# Shaping a minibinder to a methyltransferase domain

The target is a methyltransferase domain-containing protein from Actinomycetota, possibly just one domain of it.

Target sequence: MTHTHPPHPTTQPTEAADFWEARYRDSDRVWSGRPNPLLVREASDLTPGAALDLGCGEGADAVWLAARGWQVTGVDISPTALERAAAHAAEAGVGDRTTWERHELGATFPQGSFDLVNAQFLQSPVPLARERVLRQAADAVVAGGTLLIVMHGGWPSWQSEPPFEADFPTLEGTLAELALPEADWSVETMAAVRKECVSPQGAVGFREDNVWRLRRHRGRDQVRV

Starting 63-residue minibinder: MSIRIRIVRNEEGEYVEVYLNIDGKVYKYVFEKDLFHLYIGNLEDVARKYGKPVPPEEFEEVE

This is the structural model for those sequences.
Amino acid sequence: MTHTHPPHPTTQPTEAADFWEARYRDSDRVWSGRPNPLLVREASDLTPGAALDLGCGEGADAVWLAARGWQVTGVDISPTALERAAAHAAEAGVGDRTTWERHELGATFPQGSFDLVNAQFLQSPVPLARERVLRQAADAVVAGGTLLIVMHGGWPSWQSEPPFEADFPTLEGTLAELALPEADWSVETMAAVRKECVSPQGAVGFREDNVWRLRRHRGRDQVRV
Amino acid sequence: MSIRIRIVRNEEGEYVEVYLNIDGKVYKYVFEKDLFHLYIGNLEDVARKYGKPVPPEEFEEVE
């Protein structure tokens, strides 16, 4: 056999997870604890209840929610990230308000119903049935609850060429993919939000993130059209 | 061929450093950590295409 293996086979969604798991185990554990600003912006006025944090990583968003009174289920593919998330929650005094579950979204999904489902940056170079995952997220929202979605809307302005083709769903396209019945859901926020960002070389620019805050009605009768 | 990564923080933000070793020649590519999940399936391709040569000793120091 006279081959060189490709750097990483395109079939490595699970191997990508194993790759990150290994790096978490070996990496410098510098953790900022800062929640996503759009979570803070959109969720601060919500009444705490049960929350689901999809792709929770080392737990910054989940810990922030728990500190505000939410009962949070954080899900991630990395066992090491979840162990660190649990430690961070304990250090913050909110461990009793958090539950951590390993899921490879697209293959499994947590059980339960939630007053808030937080889906931050479910954009993956790994094949991900995003439409199915986001529909599962919507189905997990109780009547009167909220689905909060944040996605990157594009490359940083200082990135002169895209390094590769990536999926940047549009505001309207994502809403269309969800196909939520208008009789049962309201769009409370749908916006592209500019964030200042600095390149590794110090160039100042901006990046846009897209945010959707979607409200499930409390037994509201269908709006007659 | 082998690849190593390091997540670093400085006053300007959090970044991911990717080191690609091809037969003793090492290339480094750096990007903002918030975008890592977009890059993860493309790390080797990006480091190969856009990485800058660095002394090979830097690869061994990533542990």
């Amino acid at each position: 056999m006279t081959h060189t293996h490709p750097p990483h086979p395109t079939t490595q969604p699970t191997e990508a997870a194993d790759f990150w798991e290994a790096r978490y185990r070996d990496s410098d554990r510098v953790w900022s604890g800062r929640p996503n600003p759009l979570l803070v912006r959109e969720a601060s006025d919500l009444t705490p209840g049960a929350a689901l944090d999809l792709g929770c990583g080392e737990g910054a968003d989940a810990v922030w929610l728990a500190a505000r009174g939410w009962q949070v289920t954080g899900v991630d593919i990395s066992p090491t990230a979840l162990e660190r998330a649990a430690a961070h929650a304990a250090e913050a005094g909110v461990g009793d308000r958090t539950t951590w579950e390993r899921h490879e979204l697209g293959a499994t999904f947590p059980q339960g119903s939630f007053d808030l489902v937080n889906a931050q940056f479910l954009q993956s170079p790994v094949p991900l049935a995003r439409e199915r995952v986001l529909r599962q997220a919507a189905d997990a929202v109780v009547a009167g609850g909220t689905l909060l979605i944040v996605m990157h809307g594009g490359w940083p302005s200082w990135q002169s060429e895209p390094p590769f083709e990536a999926d940047f769903p549009t505001l309207e396209g994502t809403l269309a993919e969800l196909a939520l019945p208008e009789a049962d859901w309201s769009v409370e926020t749908m916006a592209a939000v500019r964030k200042e960002c600095v390149s590794p070389q110090g160039a100042v620019g901006f990046r846009e993130d897209n945010v959707w805050r979607l409200r499930r009605h409390r037994g509201r009768d269908q709006v007659r059209v | 061929m082998s690849i190593r990564i390091r997540i670093v923080r400085n006053e300007e933000g959090e970044y991911v450093e990717v080191y690609l070793n091809i037969d003793g020649k090492v290339y480094k590519y750096v990007f903002e950590k918030d975008l890592f999940h977009l890059y993860i399936g493309n790390l080797e391709d990006v480091a190969r295409k856009y990485g800058k040569p660095v002394p090979p000793e830097e690869f061994e120091e990533v542990e």

The target's site is built largely from loops. One side offers W20, R23, V30 and R34. Another holds H152 and the ring-rich cluster of W155, P156, W158, P163, F164 and F168. Nearby are K195, R207 and the stretch from C197 to G202.

All structures and binding effects here are computed, and none has been tested experimentally. Each trial mutates the binder and compares the result with the incumbent, the best design so far.

## 1. L35G, H37M and I40V

Would you tag this variant's predicted binding as better, worse or tied? Far worse, and the starting design stays.

In the incumbent, loop residue L35 rests on the target's H152, P156 and R207. In the binder's first helix, H37 hydrogen-bonds to target H152, and I40 touches target A16, W20 and P125. The variant has no reliable placement. Trimming two hydrophobic side chains and replacing a hydrogen-bonding ring could all contribute.

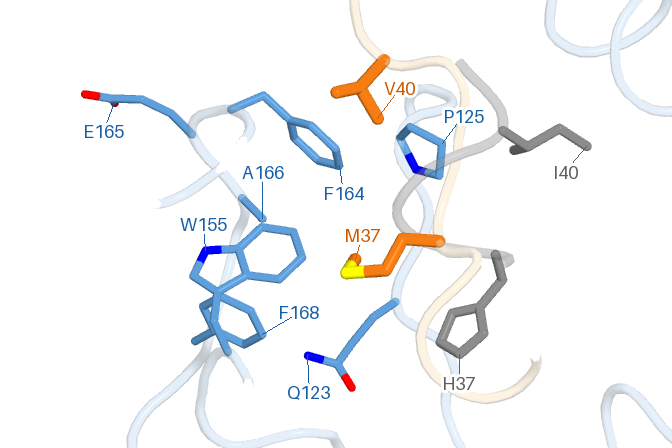
H37M and I40V overlaid on the earlier pose near target Q123, P125 and F164, with old side chains gray, new ones orange and target residues blue. In every panel, a dashed line is a polar contact in that particular model; the discussion ignores those that don't recur across predictions.

## 2. I7Y and R48K

With these mutations, would you expect a stronger or weaker binder? Much weaker, by prediction, so both are dropped.

I7, on the first strand, lies against the target's W20, while R48, in the second helix, has no lasting target contact. No dependable pose emerges. A bulky, polar-tipped tyrosine is the likelier culprit, though it is not tested alone.

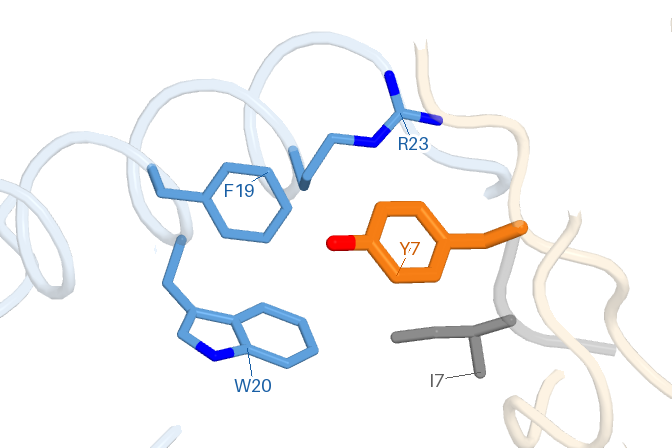
I7Y overlaid on the earlier pose, beside target F19, W20 and R23.

## 3. L43Y

Could L43Y boost affinity? No, predicted binding stays about level, and the incumbent remains.

L43, in the second helix, makes no steady contact, and tyrosine only grazes the target's V30. The binder shifts: its F36 moves from target W20 to R23, and its E14 hydrogen-bonds to target S32. Contacts with target V198 and P156 are lost, so gains and losses appear to cancel.

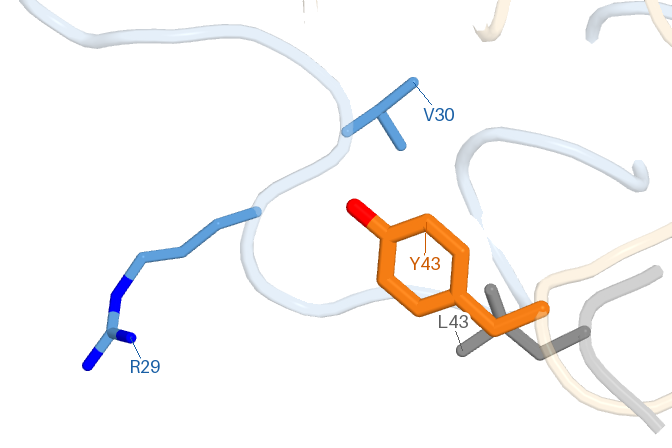
L43Y near target R29 and V30, with the old binder overlaid on the new pose.

## 4. V30T

What would you expect V30T to do to binding? It is predicted to strengthen it greatly, and this variant becomes the incumbent.

On the binder's third strand, valine and threonine both sit against the target's P200. Threonine keeps the branched shape but swaps a methyl for a hydroxyl. Nearby, binder E32 gains contact with target W158 and C197. The strand may settle more favorably, although the contacts do not fully explain so large a gain.

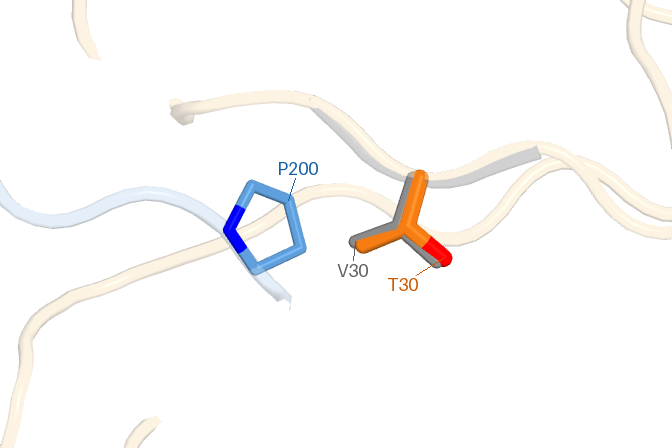
V30T beside target P200.

## 5. I5V and I7F

Better, worse or a tie for this pair? Better, in the prediction, and both mutations are carried forward.

In the incumbent's first strand, I5 touches the target's F19, and I7 now lies on target V30. Valine gives up the F19 contact, while phenylalanine covers both V30 and S27 of the target. A broader nonpolar face against this loop plausibly helps, but the credit belongs to the pair.

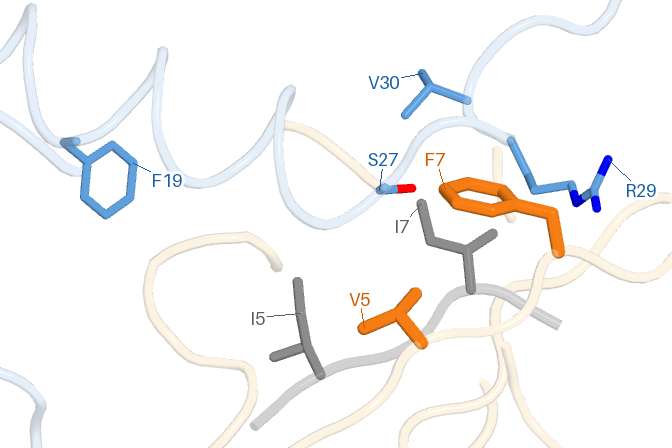
I5V and I7F with target F19, S27, R29 and V30.

## 6. Y15M

Does Y15M make a stronger or weaker binder? A far weaker one, the modeling suggests, so tyrosine stays.

From the second strand, Y15 hydrogen-bonds to the backbone of target V198 and lies against target S199 and P200. Methionine has neither the hydroxyl nor the flat ring, and the binder no longer docks convincingly. This single mutation points to Y15 as an anchor.

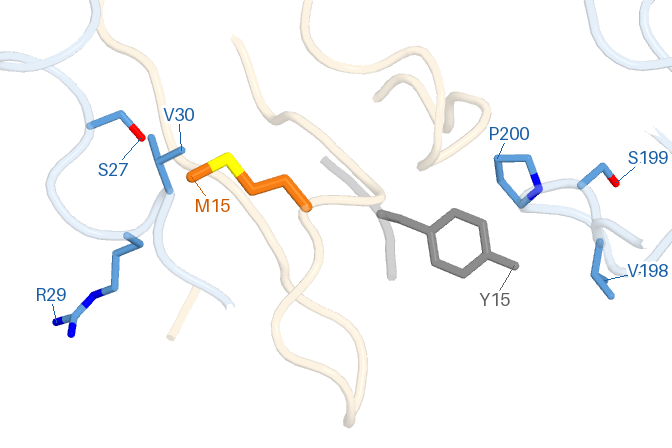
Y15M overlaid on the earlier pose, near target V198, S199 and P200.

## 7. N42H and E63R

Might these two raise affinity? No, binding is expected to stay much the same, and neither is adopted here.

In the loop after the first helix, histidine touches the target's F164 just as N42 does. Position 63, the binder's last residue, has no steady contact with either charge. Binder Y15 picks up target V198, without evident benefit.

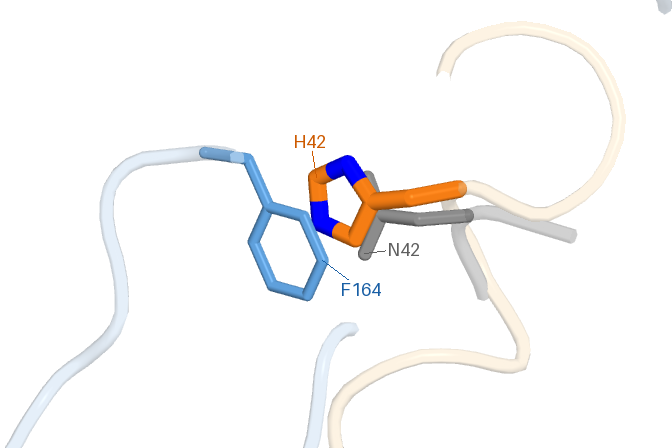
N42H beside target F164.

## 8. N42H

What should N42H do by itself? Essentially nothing to predicted binding, so the incumbent holds.

The contact with target F164 persists. Binder Y15 again gains target V198, while binder E32 loses target W158. Asparagine and histidine both end in flat, polar groups, which may make them interchangeable against this ring.

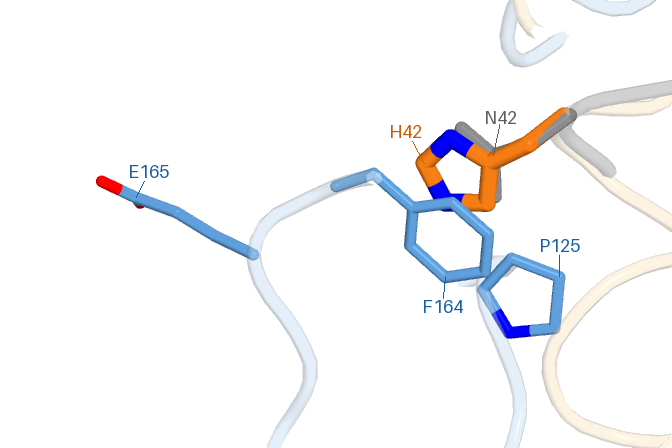
N42H among target P125, F164 and E165.

## 9. N42T

How would you tag N42T: better, worse or tied? Worse, as computed, and N42 stays.

Threonine still touches the target's F164, but the hydrogen bond from binder Y50 to target E161 disappears. Unlike asparagine and histidine, threonine branches right beside the backbone. That may disturb the loop and nudge the following helix, which carries Y50.

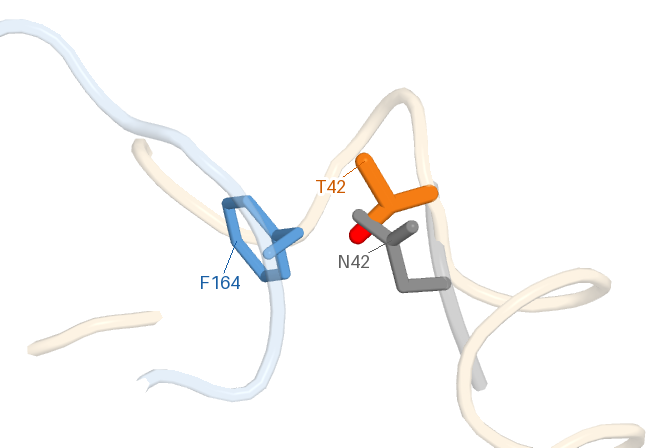
N42T beside target F164.

## 10. E63R

Is the binder stronger or weaker with E63R alone? Neither: predicted binding is comparable, and the incumbent is unchanged.

Neither glutamate nor arginine at the binder's tail holds a contact with the target. Reversing a charge with no steady partner appears to matter little.

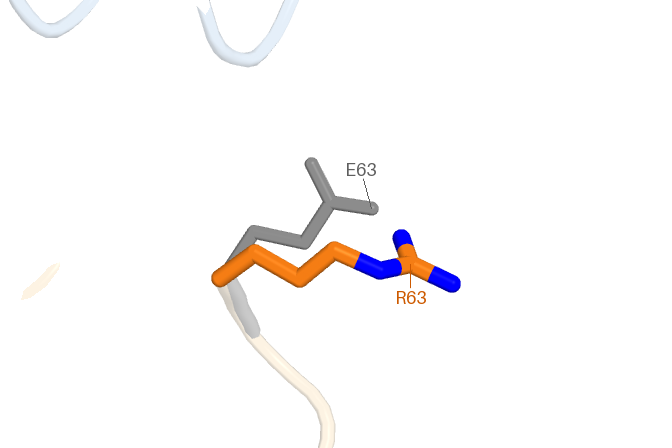
E63R, with the old binder overlaid on the new pose and no target residue near enough to draw.

## 11. E12R, E32L and E63R

Could this trio boost affinity? Yes, it is predicted to, and all three enter the incumbent.

Loop residue E12 touches only the target's V198. Arginine keeps that contact, reaches target G202 and hydrogen-bonds to the backbone of target P200. On the third strand, L32 gives up glutamate's salt bridge to target R207 but keeps target W158 and C197, nonpolar neighbors that suit leucine.

R63 merely brushes target D28 and was neutral alone. The gain therefore probably comes from position 12, position 32 or both.

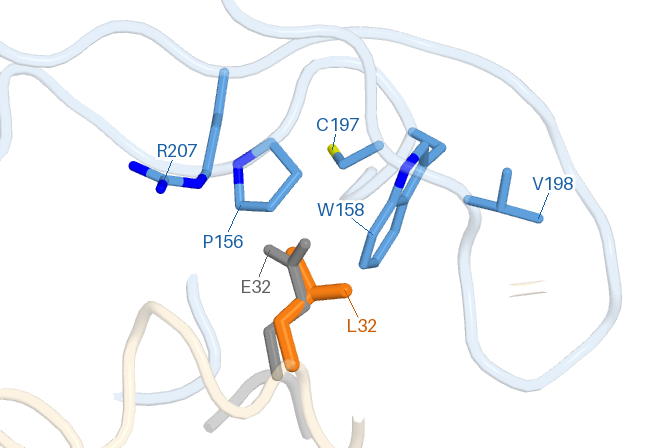
E32L among target P156, W158, C197, V198 and R207.

## 12. Y39V

What do you expect from Y39V? Weaker binding is the prediction, so Y39 is kept.

From the first helix, tyrosine spans the target's W155, P163 and F164. The shorter valine misses P163, and binder R12 also loses target G202. New contacts, from binder Y15 to target V198 and binder L32 to target P156, do not compensate. This cluster of rings seems to favor a large, flat partner.

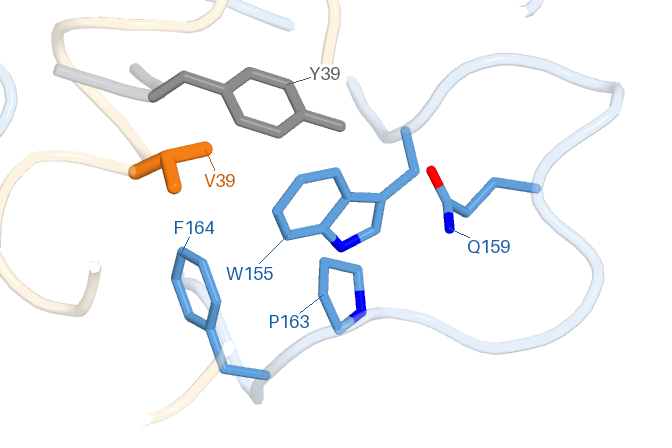
Y39V with target W155, Q159, P163 and F164.

## 13. F7Y, L38F and K49L

Is this variant better, worse or tied? Far worse in the modeling, and the incumbent stands.

F7 lies on the target's R29 and V30. L38, in the first helix, nestles among target H152, W155 and F168, while K49, in the second, only skims target E161. The variant finds no trustworthy pose. Phenylalanine may overfill the space leucine occupies. Tyrosine at position 7 has also now appeared in two sharp declines, though never alone.

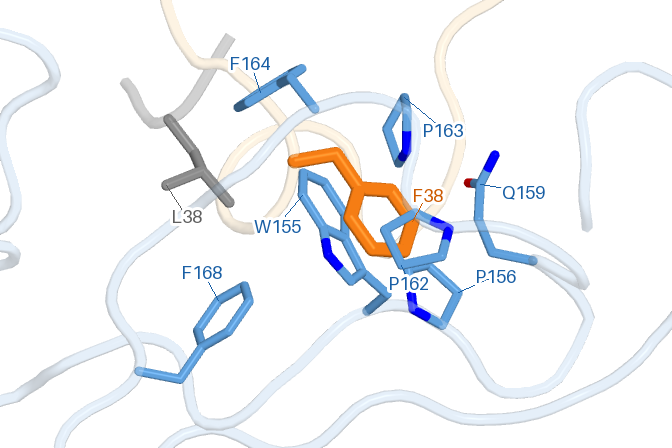
L38F overlaid on the earlier pose, near target W155, P156, F164 and F168.

## 14. R12K and Y29M

Would you call this binder stronger or weaker? Weaker, by prediction, so neither mutation is retained.

Lysine preserves arginine's charge, its contact with target V198 and its hydrogen bond to the backbone of target P200, but misses target G202. On the third strand, methionine loses Y29's faint contacts with target Q159 and P163. Arginine's broader tip may fit better, or Y29 may support the fold; this trial cannot distinguish them.

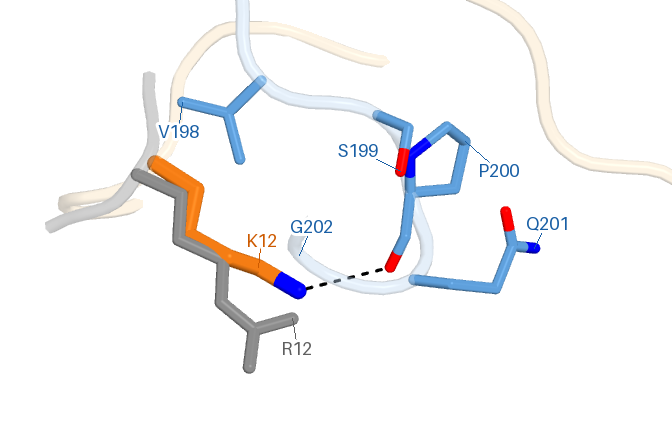
R12K along the target stretch from V198 to G202.

## 15. F36L

Can F36L raise affinity? No, computed binding stays roughly level, and F36 remains.

In the first helix, phenylalanine rests on the target's V30, whereas leucine only just reaches target R23. That ring contact seems dispensable, perhaps because binder F7 also covers target V30.

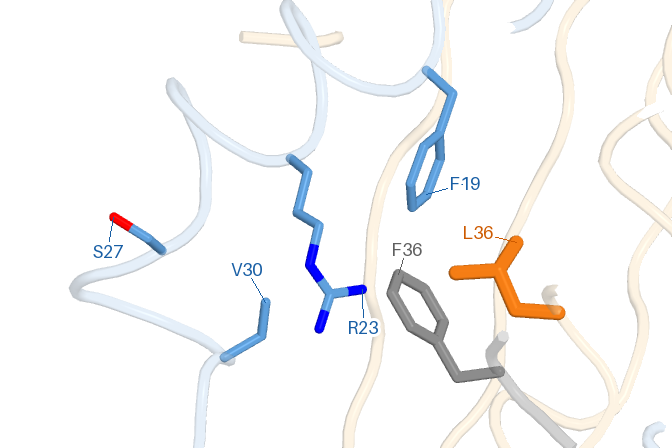
F36L near target F19, R23, S27 and V30.

## 16. I40E and Y50H

What would these mutations do to binding? They are expected to weaken it severely, and both are discarded.

I40, in the first helix, sits against the target's W20 and R23. Y50, in the second, hydrogen-bonds to target E161 and covers target P163. The variant cannot be placed with confidence. Glutamate may bury a charge where a hydrophobic group belongs, and histidine may lack tyrosine's reach. Either could be responsible.

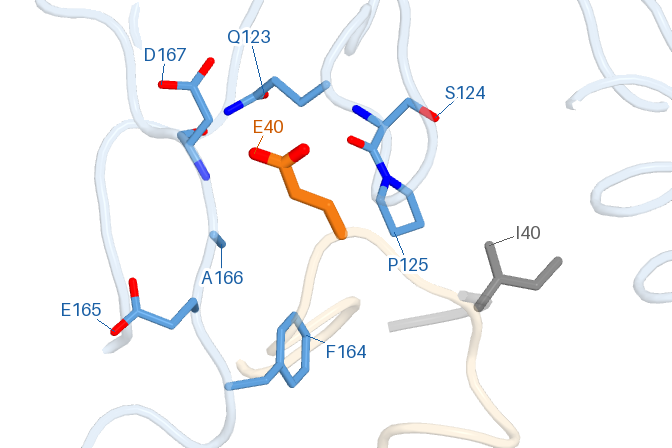
I40E overlaid on the earlier pose, near target Q123, P125, F164 and E165.

## 17. F7M, K33Y and K49A

Better, worse or a tie for these three? Predicted binding is far worse, so the incumbent stays.

F7 covers the target's R29 and V30, while loop residue K33 and helix residue K49 only graze target S32 and E161, respectively. No credible pose results. Losing the ring at position 7 could matter, as could added bulk at 33, but the causes remain entangled.

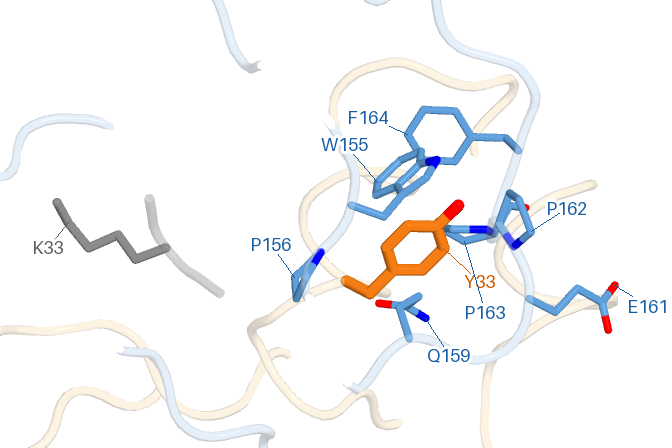
K33Y overlaid on the earlier pose, near target W155, P156, Q159 and P163.

## What the target wants

The best design is the incumbent from trial 11, carrying I5V, I7F, E12R, V30T, E32L and E63R. It is predicted to bind far better than the start, with a confidently modeled interface.

Final sequence: MSIRVRFVRNERGEYVEVYLNIDGKVYKYTFLKDLFHLYIGNLEDVARKYGKPVPPEEFEEVR

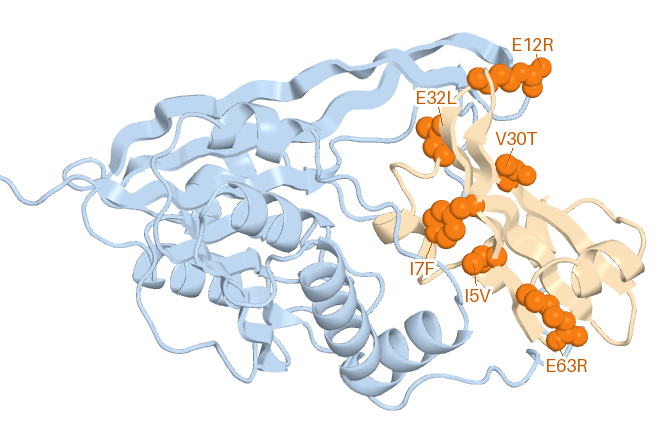
The final complex, with the target pale blue, the binder pale orange and side chains that differ from the start as orange spheres.

Along the target's C197 to G202 stretch, the predictions favor binder Y15 for its ring and backbone hydrogen bond, and T30 against target P200. Single mutations support both. Binder R12 and L32 are favored jointly, the arginine reaching the target's backbone and the leucine meeting target W158 and C197.

Against the target's ring-rich cluster, the models favor hydrophobic L35 and L38, aromatic Y39 and Y50, and asparagine or histidine at binder position 42. Of these, only positions 39 and 42 are tested alone. On the other side, binder F7 covers target R29 and V30, and I40 meets target W20 and R23. Salt bridges link binder D34 to target K195 and R207, and binder E14 to target R34, though neither binder residue is mutated.

Binder positions 36, 43 and 63 tolerate the substitutions tried. The predictions argue against methionine at 15, valine at 39 and threonine at 42. More tentatively, since these come only in combinations, they disfavor tyrosine or methionine at 7, glycine at 35, extra bulk at 38 and a negative charge at 40.